Designing a nanobody against a cyanobacterial S4 domain

How does a binder grip a small protein whose surface mixes greasy side chains, exposed backbone and charge? The target, an RNA-binding S4 domain-containing protein from Synechococcaceae, poses this problem with a largely hydrophobic helix, a neighboring strand and some charged loops. Burying the nonpolar parts tends to help, but any polar group stripped of water needs a new partner. All structures and outcomes here come from a structure prediction model, and none has been tested experimentally.

Target sequence: MSAPPLELGLFLKWVAAVDTGGQAKLIIQDGQVLLNGVVETRRRKKLTLGDRITWRGRTWVVGDPLS

Starting nanobody: QVQLVESGGGLVQAGGSLRLSCAASGRTSSISRMGWFRQAPGKERDIVAAISWSNGNTYYADSVKGRFTISRDNAKNTVYLQMNSLKPEDTAVYYCNALQLLSGGRVVTLSWGQGTQVTVSS

Residues are numbered sequentially along each chain, with no antibody numbering scheme. At the start, the binder's framework and its three loops, CDR1 to CDR3, surround target Trp14, while CDR3 also pairs with the backbone of target Val61 and Gly63. Every mutation is in the binder, and each candidate is built on and compared with the template, the best design so far.

1. What happens when p.Tyr59Ser in CDR2 is combined with p.Leu99Trp, p.Val107Met and p.Val108Gln in CDR3? Tyr59 rests on target Ala17, Leu99 on Trp14 and Val15, and Val108 on Phe11, Val15 and Trp60, while Val107 only grazes the strand. The set is predicted to be severely damaging and is dropped. The binder cannot be placed reliably, so there are no new contacts to read. Disturbing several nonpolar contacts at once may be too much.

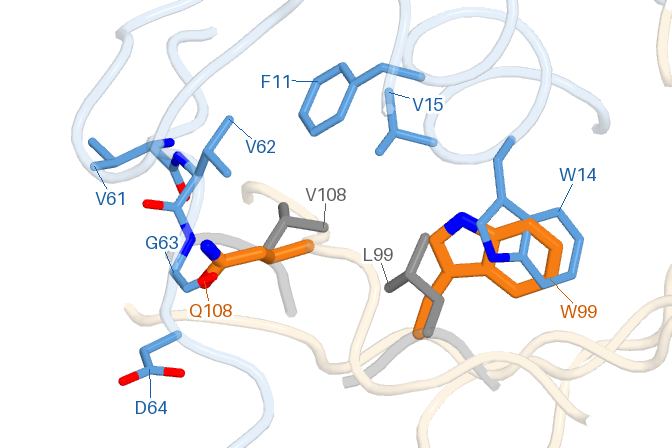
Mutations p.Val108Gln and p.Leu99Trp, laid onto the earlier pose near target Phe11, Trp14 and Val15, with old side chains gray, new ones orange and target residues blue. Throughout, dashed lines are the polar contacts of just the one model drawn; only those that persist from model to model count as bonds in the text.

2. How do p.Ser54Gly, p.Leu101Ile, p.Ser103Gly and p.Thr109Pro fare together? Of these loop residues only Thr109 has a lasting contact, with target Pro65. The combination is predicted to be tolerated, without gain, so the template stays. Pro109 merely brushes Leu6, Trp14 and Pro65, and the others remain out of contact. New binder contacts with the target's strand may offset losses around Trp14.

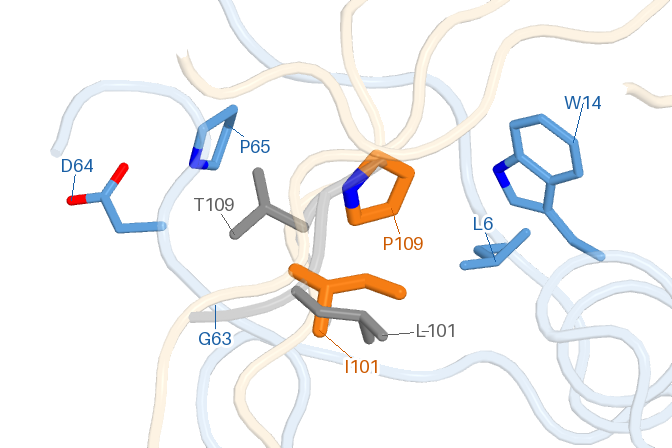
Mutations p.Thr109Pro and p.Leu101Ile, with target Leu6, Trp14 and Pro65.

3. Does p.Arg106Ile in CDR3 make a difference? Arg106 holds target Val61 through a backbone hydrogen bond. The candidate comes out level in the prediction and is not kept. Ile106 preserves that bond, which needs no particular side chain, and adds packing on Val61 that seems to count for little.

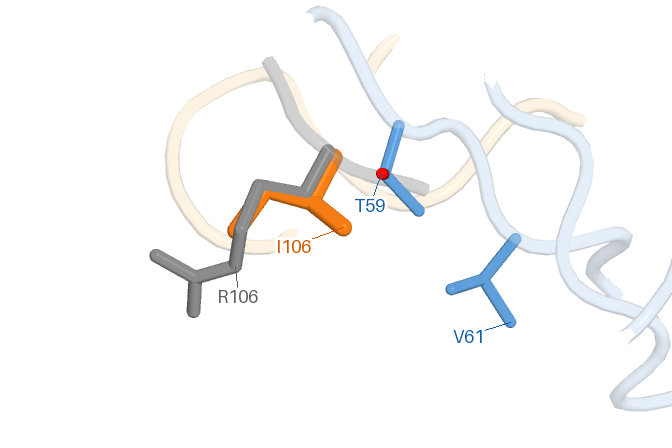
Mutation p.Arg106Ile beside target Thr59 and Val61.

4. What about p.Ala50Ile, p.Asn97Gly, p.Val108His and p.Ser111Val? Ala50 of CDR2 and Asn97 of CDR3 both touch target Trp14, Asn97 with a hydrogen bond as well. Val108 lies between helix and strand, and Ser111 skims Pro65. The calculation is indifferent, and the template is unchanged. His108 reproduces the valine's contacts, Ile50 still meets Trp14, and Val111 settles on Pro65, but Gly97 all but lets go. Gains and losses plausibly cancel.

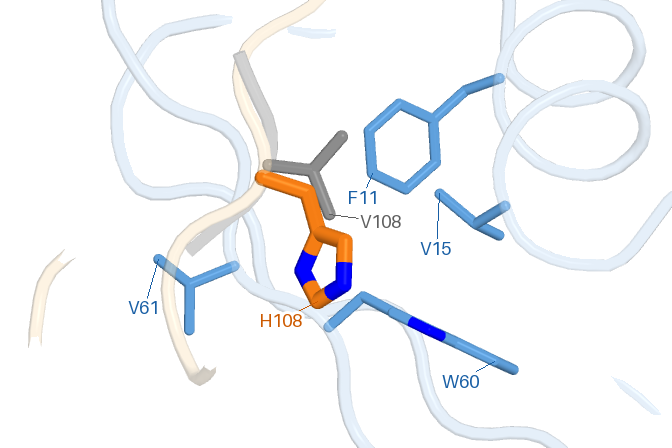
Mutation p.Val108His among target Phe11, Val15, Trp60 and Val61.

5. What does p.Ser52Phe do in CDR2, where the serine has no consistent contact with the target? It is predicted to be advantageous, and the candidate becomes the template. Phe52 reaches target Val18. The ring probably covers nonpolar surface on the helix that serine is too short and polar to use.

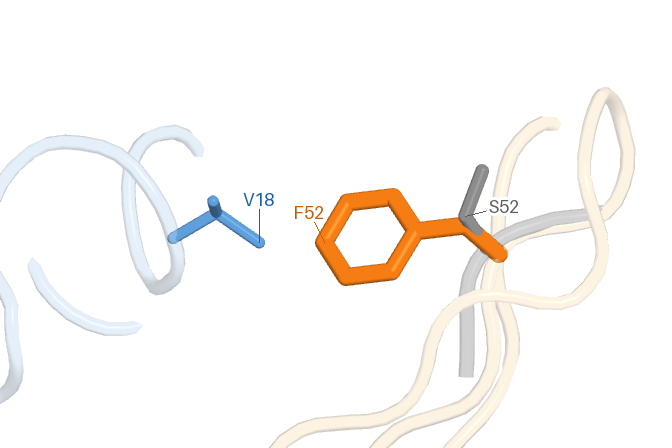
Mutation p.Ser52Phe and target Val18.

6. How does p.Ala98Trp fare at the base of CDR3, where alanine hardly meets target Trp14? It comes out behind in the prediction and is set aside. Trp98 finds no stable contact, and framework Asp46 stops packing on target Lys13. The ring appears to add bulk without covering any of the target.

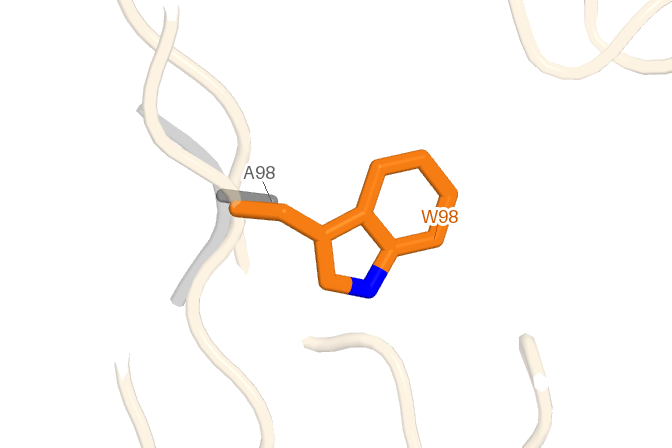
Mutation p.Ala98Trp, with no target residue near enough to draw.

7. And if p.Ala98Trp comes with p.Thr109Trp, p.Leu110Gly and p.Ser111Ala? In this part of CDR3, Thr109 lies on target Pro65 and Leu110 on Leu6 and Trp14, while Ala98 and Ser111 make only glancing contact. The set is predicted to boost binding, and all of it enters the template. The pose shifts. Trp109 spreads over Ala3, Pro4, Leu6, Phe11 and Val62 and hydrogen bonds to the Pro4 backbone, while the other new residues hardly touch. Binder Val107 now reaches Phe11, and the backbone bond to Val61 passes from Arg106 to Gly105. A large ring filling a nonpolar hollow, perhaps in room freed by Gly110, is an attractive explanation, but no mutation can be credited alone.

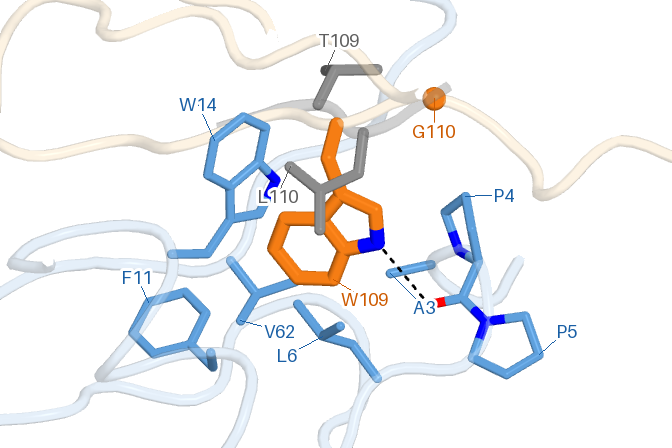
Mutations p.Thr109Trp and p.Leu110Gly near target Pro4, Leu6, Phe11 and Val62, with the old binder laid onto the new pose.

8. What follows from p.Val108Lys, now that Val108 lies along target Gly63, Asp64 and Pro65? The calculation disfavors it, and valine stays. Lys108 packs on Gly63 and Ser67 and hydrogen bonds to the latter, but forms no salt bridge with Asp64. Binder Trp109 loses its hold on Pro4, which may cost more than the new bond returns.

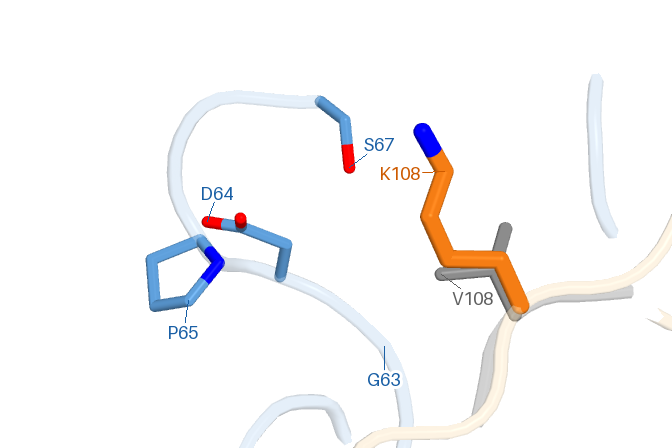
Mutation p.Val108Lys along target Gly63, Asp64, Pro65 and Ser67.

9. How does p.Arg106Ile behave in the shifted pose, where Arg106 only brushes target Val61 and Ser67? This time it comes out ahead in the prediction and joins the template. Ile106 makes only faint contact with Val61 and Gly63, so the contacts do not explain the gain. The same mutation was neutral earlier, which suggests that its value depends on the surrounding loop.

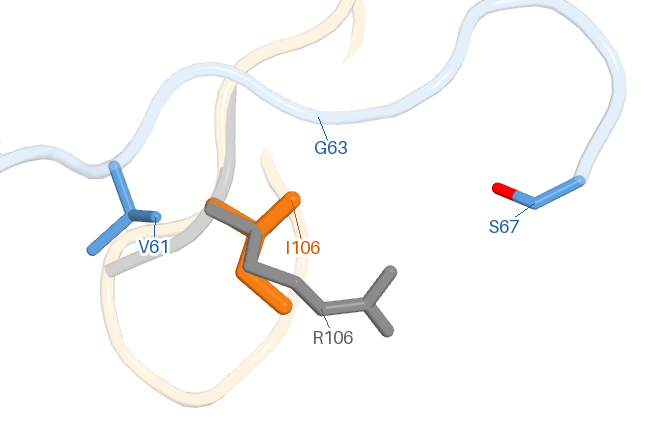
Mutation p.Arg106Ile near target Val61, Gly63 and Ser67.

10. What is the effect of p.Tyr59Ser, p.Leu99Ile, p.Val107Lys and p.Gly110Arg? Tyr59 covers target Ala17, Leu99 meets Trp14, and Gly110 skims Pro4. Val107 now nestles against Phe11, Val15 and Trp60, its backbone paired with Val61 and Gly63. The set is predicted to diminish binding sharply and is discarded. No dependable pose emerges. A charge in the valine's greasy niche is one suspect, though the other mutations may contribute.

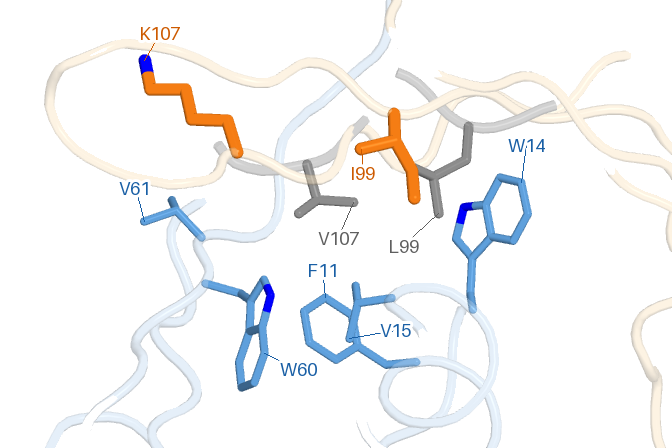
Mutations p.Val107Lys and p.Leu99Ile, with target Phe11, Trp14, Val15 and Trp60.

11. What does p.Gly105Asn bring to CDR3, where glycine's backbone bonds to target Val61? The candidate falls behind in the prediction, so glycine remains. Asn105 keeps that bond, adds another to the Thr59 backbone and packs on Trp60. These added contacts cannot account for the loss, and the loop may simply prefer backbone angles that come easily to glycine.

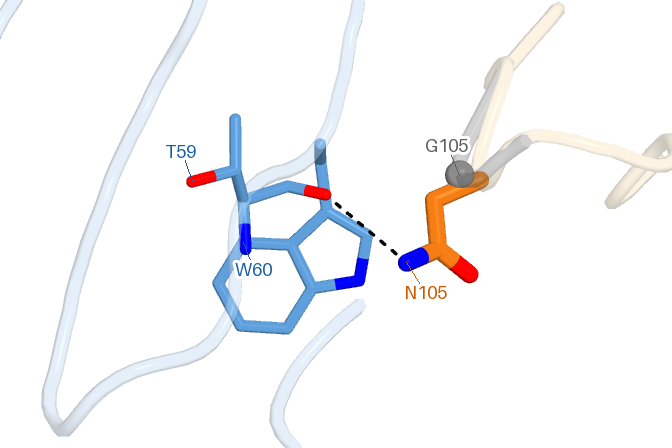
Mutation p.Gly105Asn beside target Thr59 and Trp60.

12. How does CDR3 respond to p.Leu99Phe, p.Ile106Arg, p.Trp109Pro and p.Ala111Ser? Leu99 touches target Trp14, and Trp109 fills the hollow between Pro4, Leu6, Phe11, Trp14 and Val62, while Ile106 and Ala111 are peripheral. The calculation strongly disfavors the set, and it is dropped. Phe99 meets Trp14 and Val15, Arg106 meets Gly63, and Ser111 is out of contact. Pro109 only grazes Leu6 and Gly63. The emptied hollow probably matters, but its share cannot be separated from the rest.

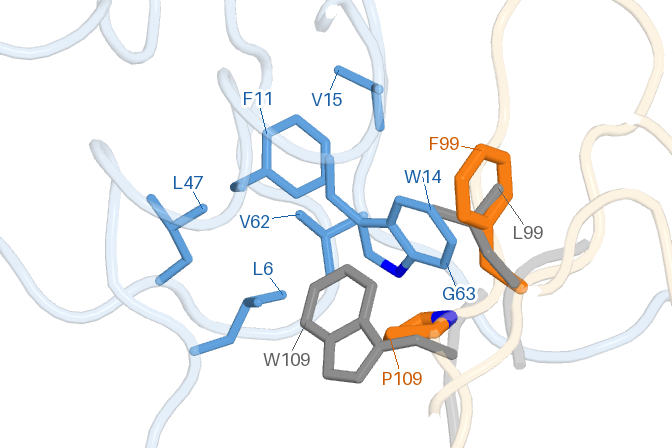
Mutations p.Trp109Pro and p.Leu99Phe, with target Leu6, Phe11, Trp14, Val15 and Val62.

13. What of p.Arg33Tyr and p.Gly35Ser in CDR1, together with p.Gly105Ser and p.Val108Ser? Arg33 hydrogen bonds to the backbone of target Trp14 and Val15, and Gly35 lightly touches Trp14. Gly105 pairs with Val61, and Val108 lies along Gly63 to Pro65. The prediction puts this candidate far behind, and the template stands. No credible pose is found. Tyrosine is unlikely to replace arginine's spread of hydrogen bond donors, though any of these mutations could be responsible.

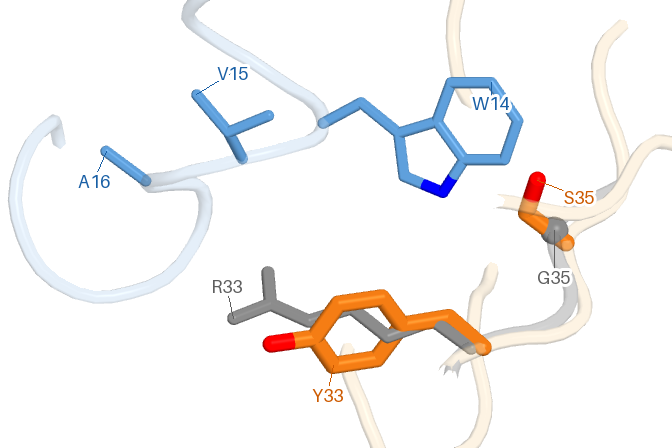
Mutations p.Arg33Tyr and p.Gly35Ser, laid onto the earlier pose beside target Trp14, Val15 and Ala16.

14. Where do p.Arg27Lys, p.Gly105Asp, p.Gly110Gln and p.Ala111Thr lead? Apart from the backbone bond of Gly105, these residues make only slight contacts: Arg27 of CDR1 with target Ser67, and Gly110 and Ala111 with Pro4. The set is predicted to be very damaging and is not adopted. Asp105 gains a salt bridge to target Arg58 and Gln110 packs on Pro65, while Lys27 and Thr111 make no lasting contact. Binder Trp109 loses Ala3 and its bond to Pro4, so larger neighbors may be unseating it.

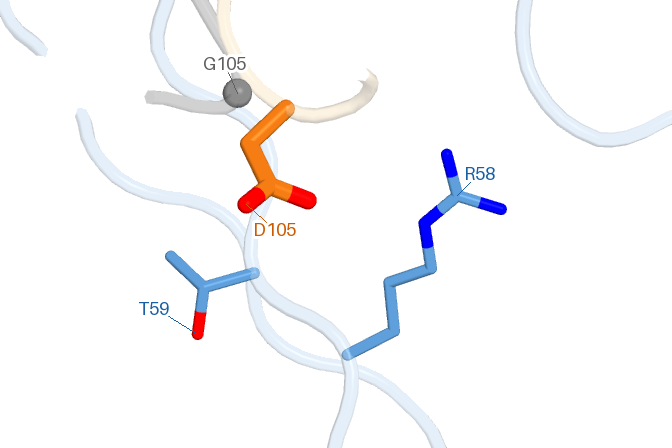
Mutation p.Gly105Asp with target Arg58 and Thr59.

15. What happens with p.Val107Thr, which swaps a methyl for a hydroxyl against target Phe11, Val15 and Trp60? Predicted binding drops steeply, and valine is retained. Thr107 keeps the backbone pairing and adds a hydrogen bond to the Val61 backbone, but it loses Val15, and binder Trp109 slips from Ala3 and Pro4. As the shape hardly changes, the niche seems to need a nonpolar occupant.

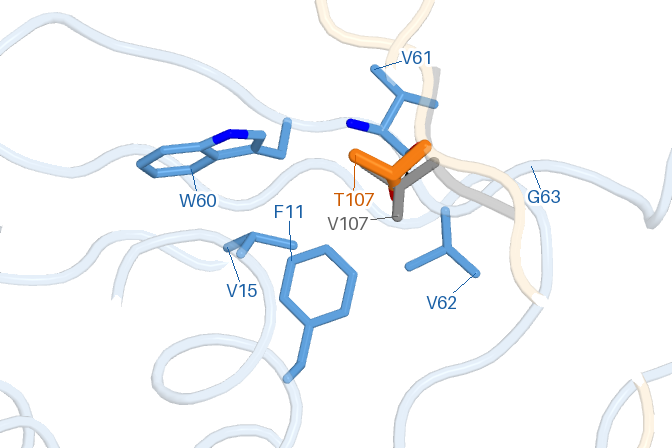
Mutation p.Val107Thr among target Phe11, Val15, Trp60 and Val61.

16. How does p.Leu99Phe do alone, replacing a leucine that leans on target Trp14? It is heavily disfavored by the calculation and is left out. Phe99 touches both Trp14 and Val15, but binder Asn97 and Trp109 lose their packing on Trp14. The rigid ring probably crowds its neighbors. This mutation could also explain much of the loss in candidate 12.

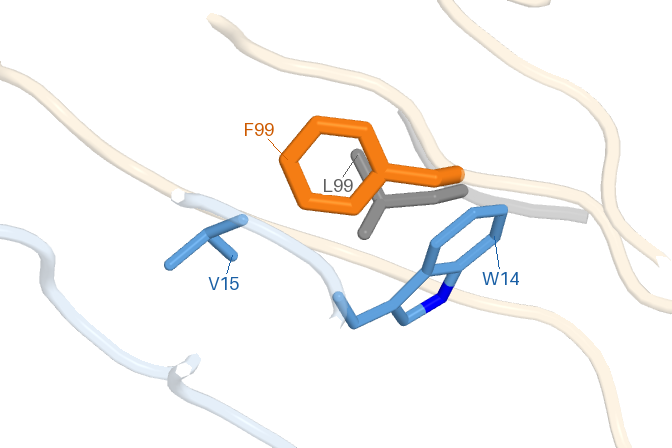
Mutation p.Leu99Phe against target Trp14 and Val15.

17. Does p.Trp98Arg matter, given that Trp98 scarcely touches target Trp14? The candidate comes out far behind in the prediction, so tryptophan stays. Arg98 only brushes Trp14 and Pro65, while binder Asn97, Val108 and Trp109 each give up some packing. Although Trp98 was disfavored when introduced alone, it may brace the remodeled CDR3 from within.

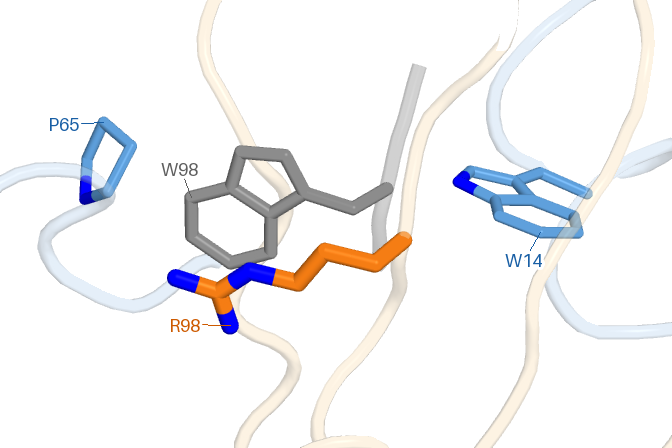
Mutation p.Trp98Arg near target Trp14 and Pro65.

18. What does p.Tyr59Ala do to CDR2, where the tyrosine rests on target Ala17? It is predicted to diminish binding and is not kept. Ala59 no longer reaches the target, presumably leaving this part of the helix uncovered. Shortening the same residue to serine may likewise have contributed in candidates 1 and 10.

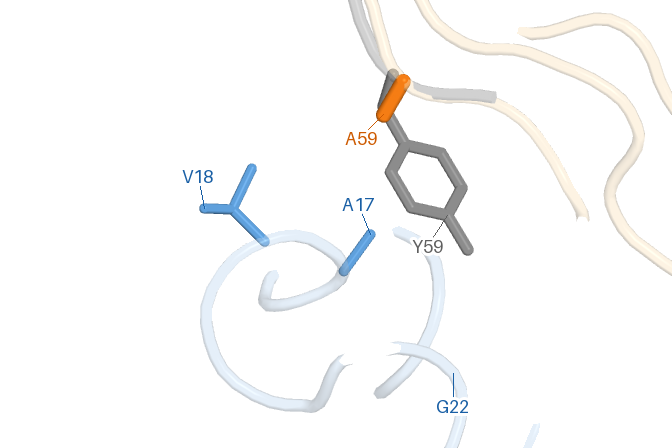
Mutation p.Tyr59Ala with target Ala17, Val18 and Gly22.

The best design overall is candidate 9, carrying p.Ser52Phe, p.Ala98Trp, p.Arg106Ile, p.Thr109Trp, p.Leu110Gly and p.Ser111Ala. It comes out far ahead of the start in the prediction, and its interface is modelled with confidence.

Final nanobody: QVQLVESGGGLVQAGGSLRLSCAASGRTSSISRMGWFRQAPGKERDIVAAIFWSNGNTYYADSVKGRFTISRDNAKNTVYLQMNSLKPEDTAVYYCNWLQLLSGGIVVWGAWGQGTQVTVSS

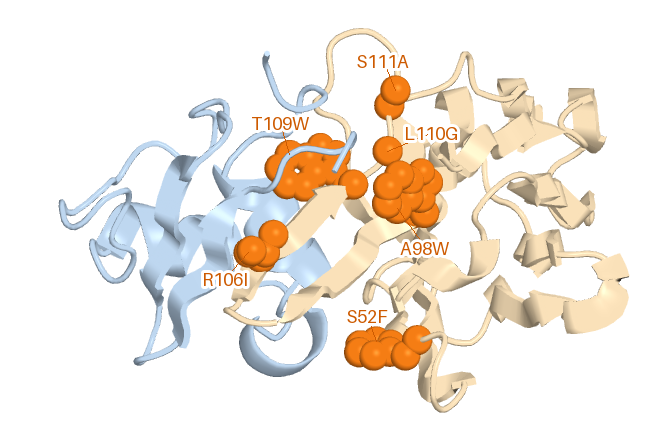
The final complex, with the target pale blue, the binder pale orange and the side chains that differ from the start as orange spheres.

What, then, does this target want? The predictions favor a close nonpolar fit around its helix. Binder Val107 sits against target Phe11, Val15 and Trp60, and Leu99, Phe37 and Ile47 surround Trp14. Trp109, with small residues following it, fills the hollow beside Leu6, though it was never changed alone. Aromatic rings are favored at binder positions 52 and 59, and at 98 in the remodeled loop, even though Phe52 and Trp98 have no firm target contact in the final model.

The favored design also pairs the backbone of Gly105 and Val107 with the target's strand and bonds Arg33 to the helix backbone. Its framework Glu44 and Asp46 form salt bridges with target Arg43, Arg44 and Lys13, whose worth no candidate tests. The predictions argue against a polar side chain at binder position 107, a ring at 99, lysine at 108 and replacing Gly105. Here an extra hydrogen bond or salt bridge repeatedly comes with weaker predicted binding when the existing packing is disturbed.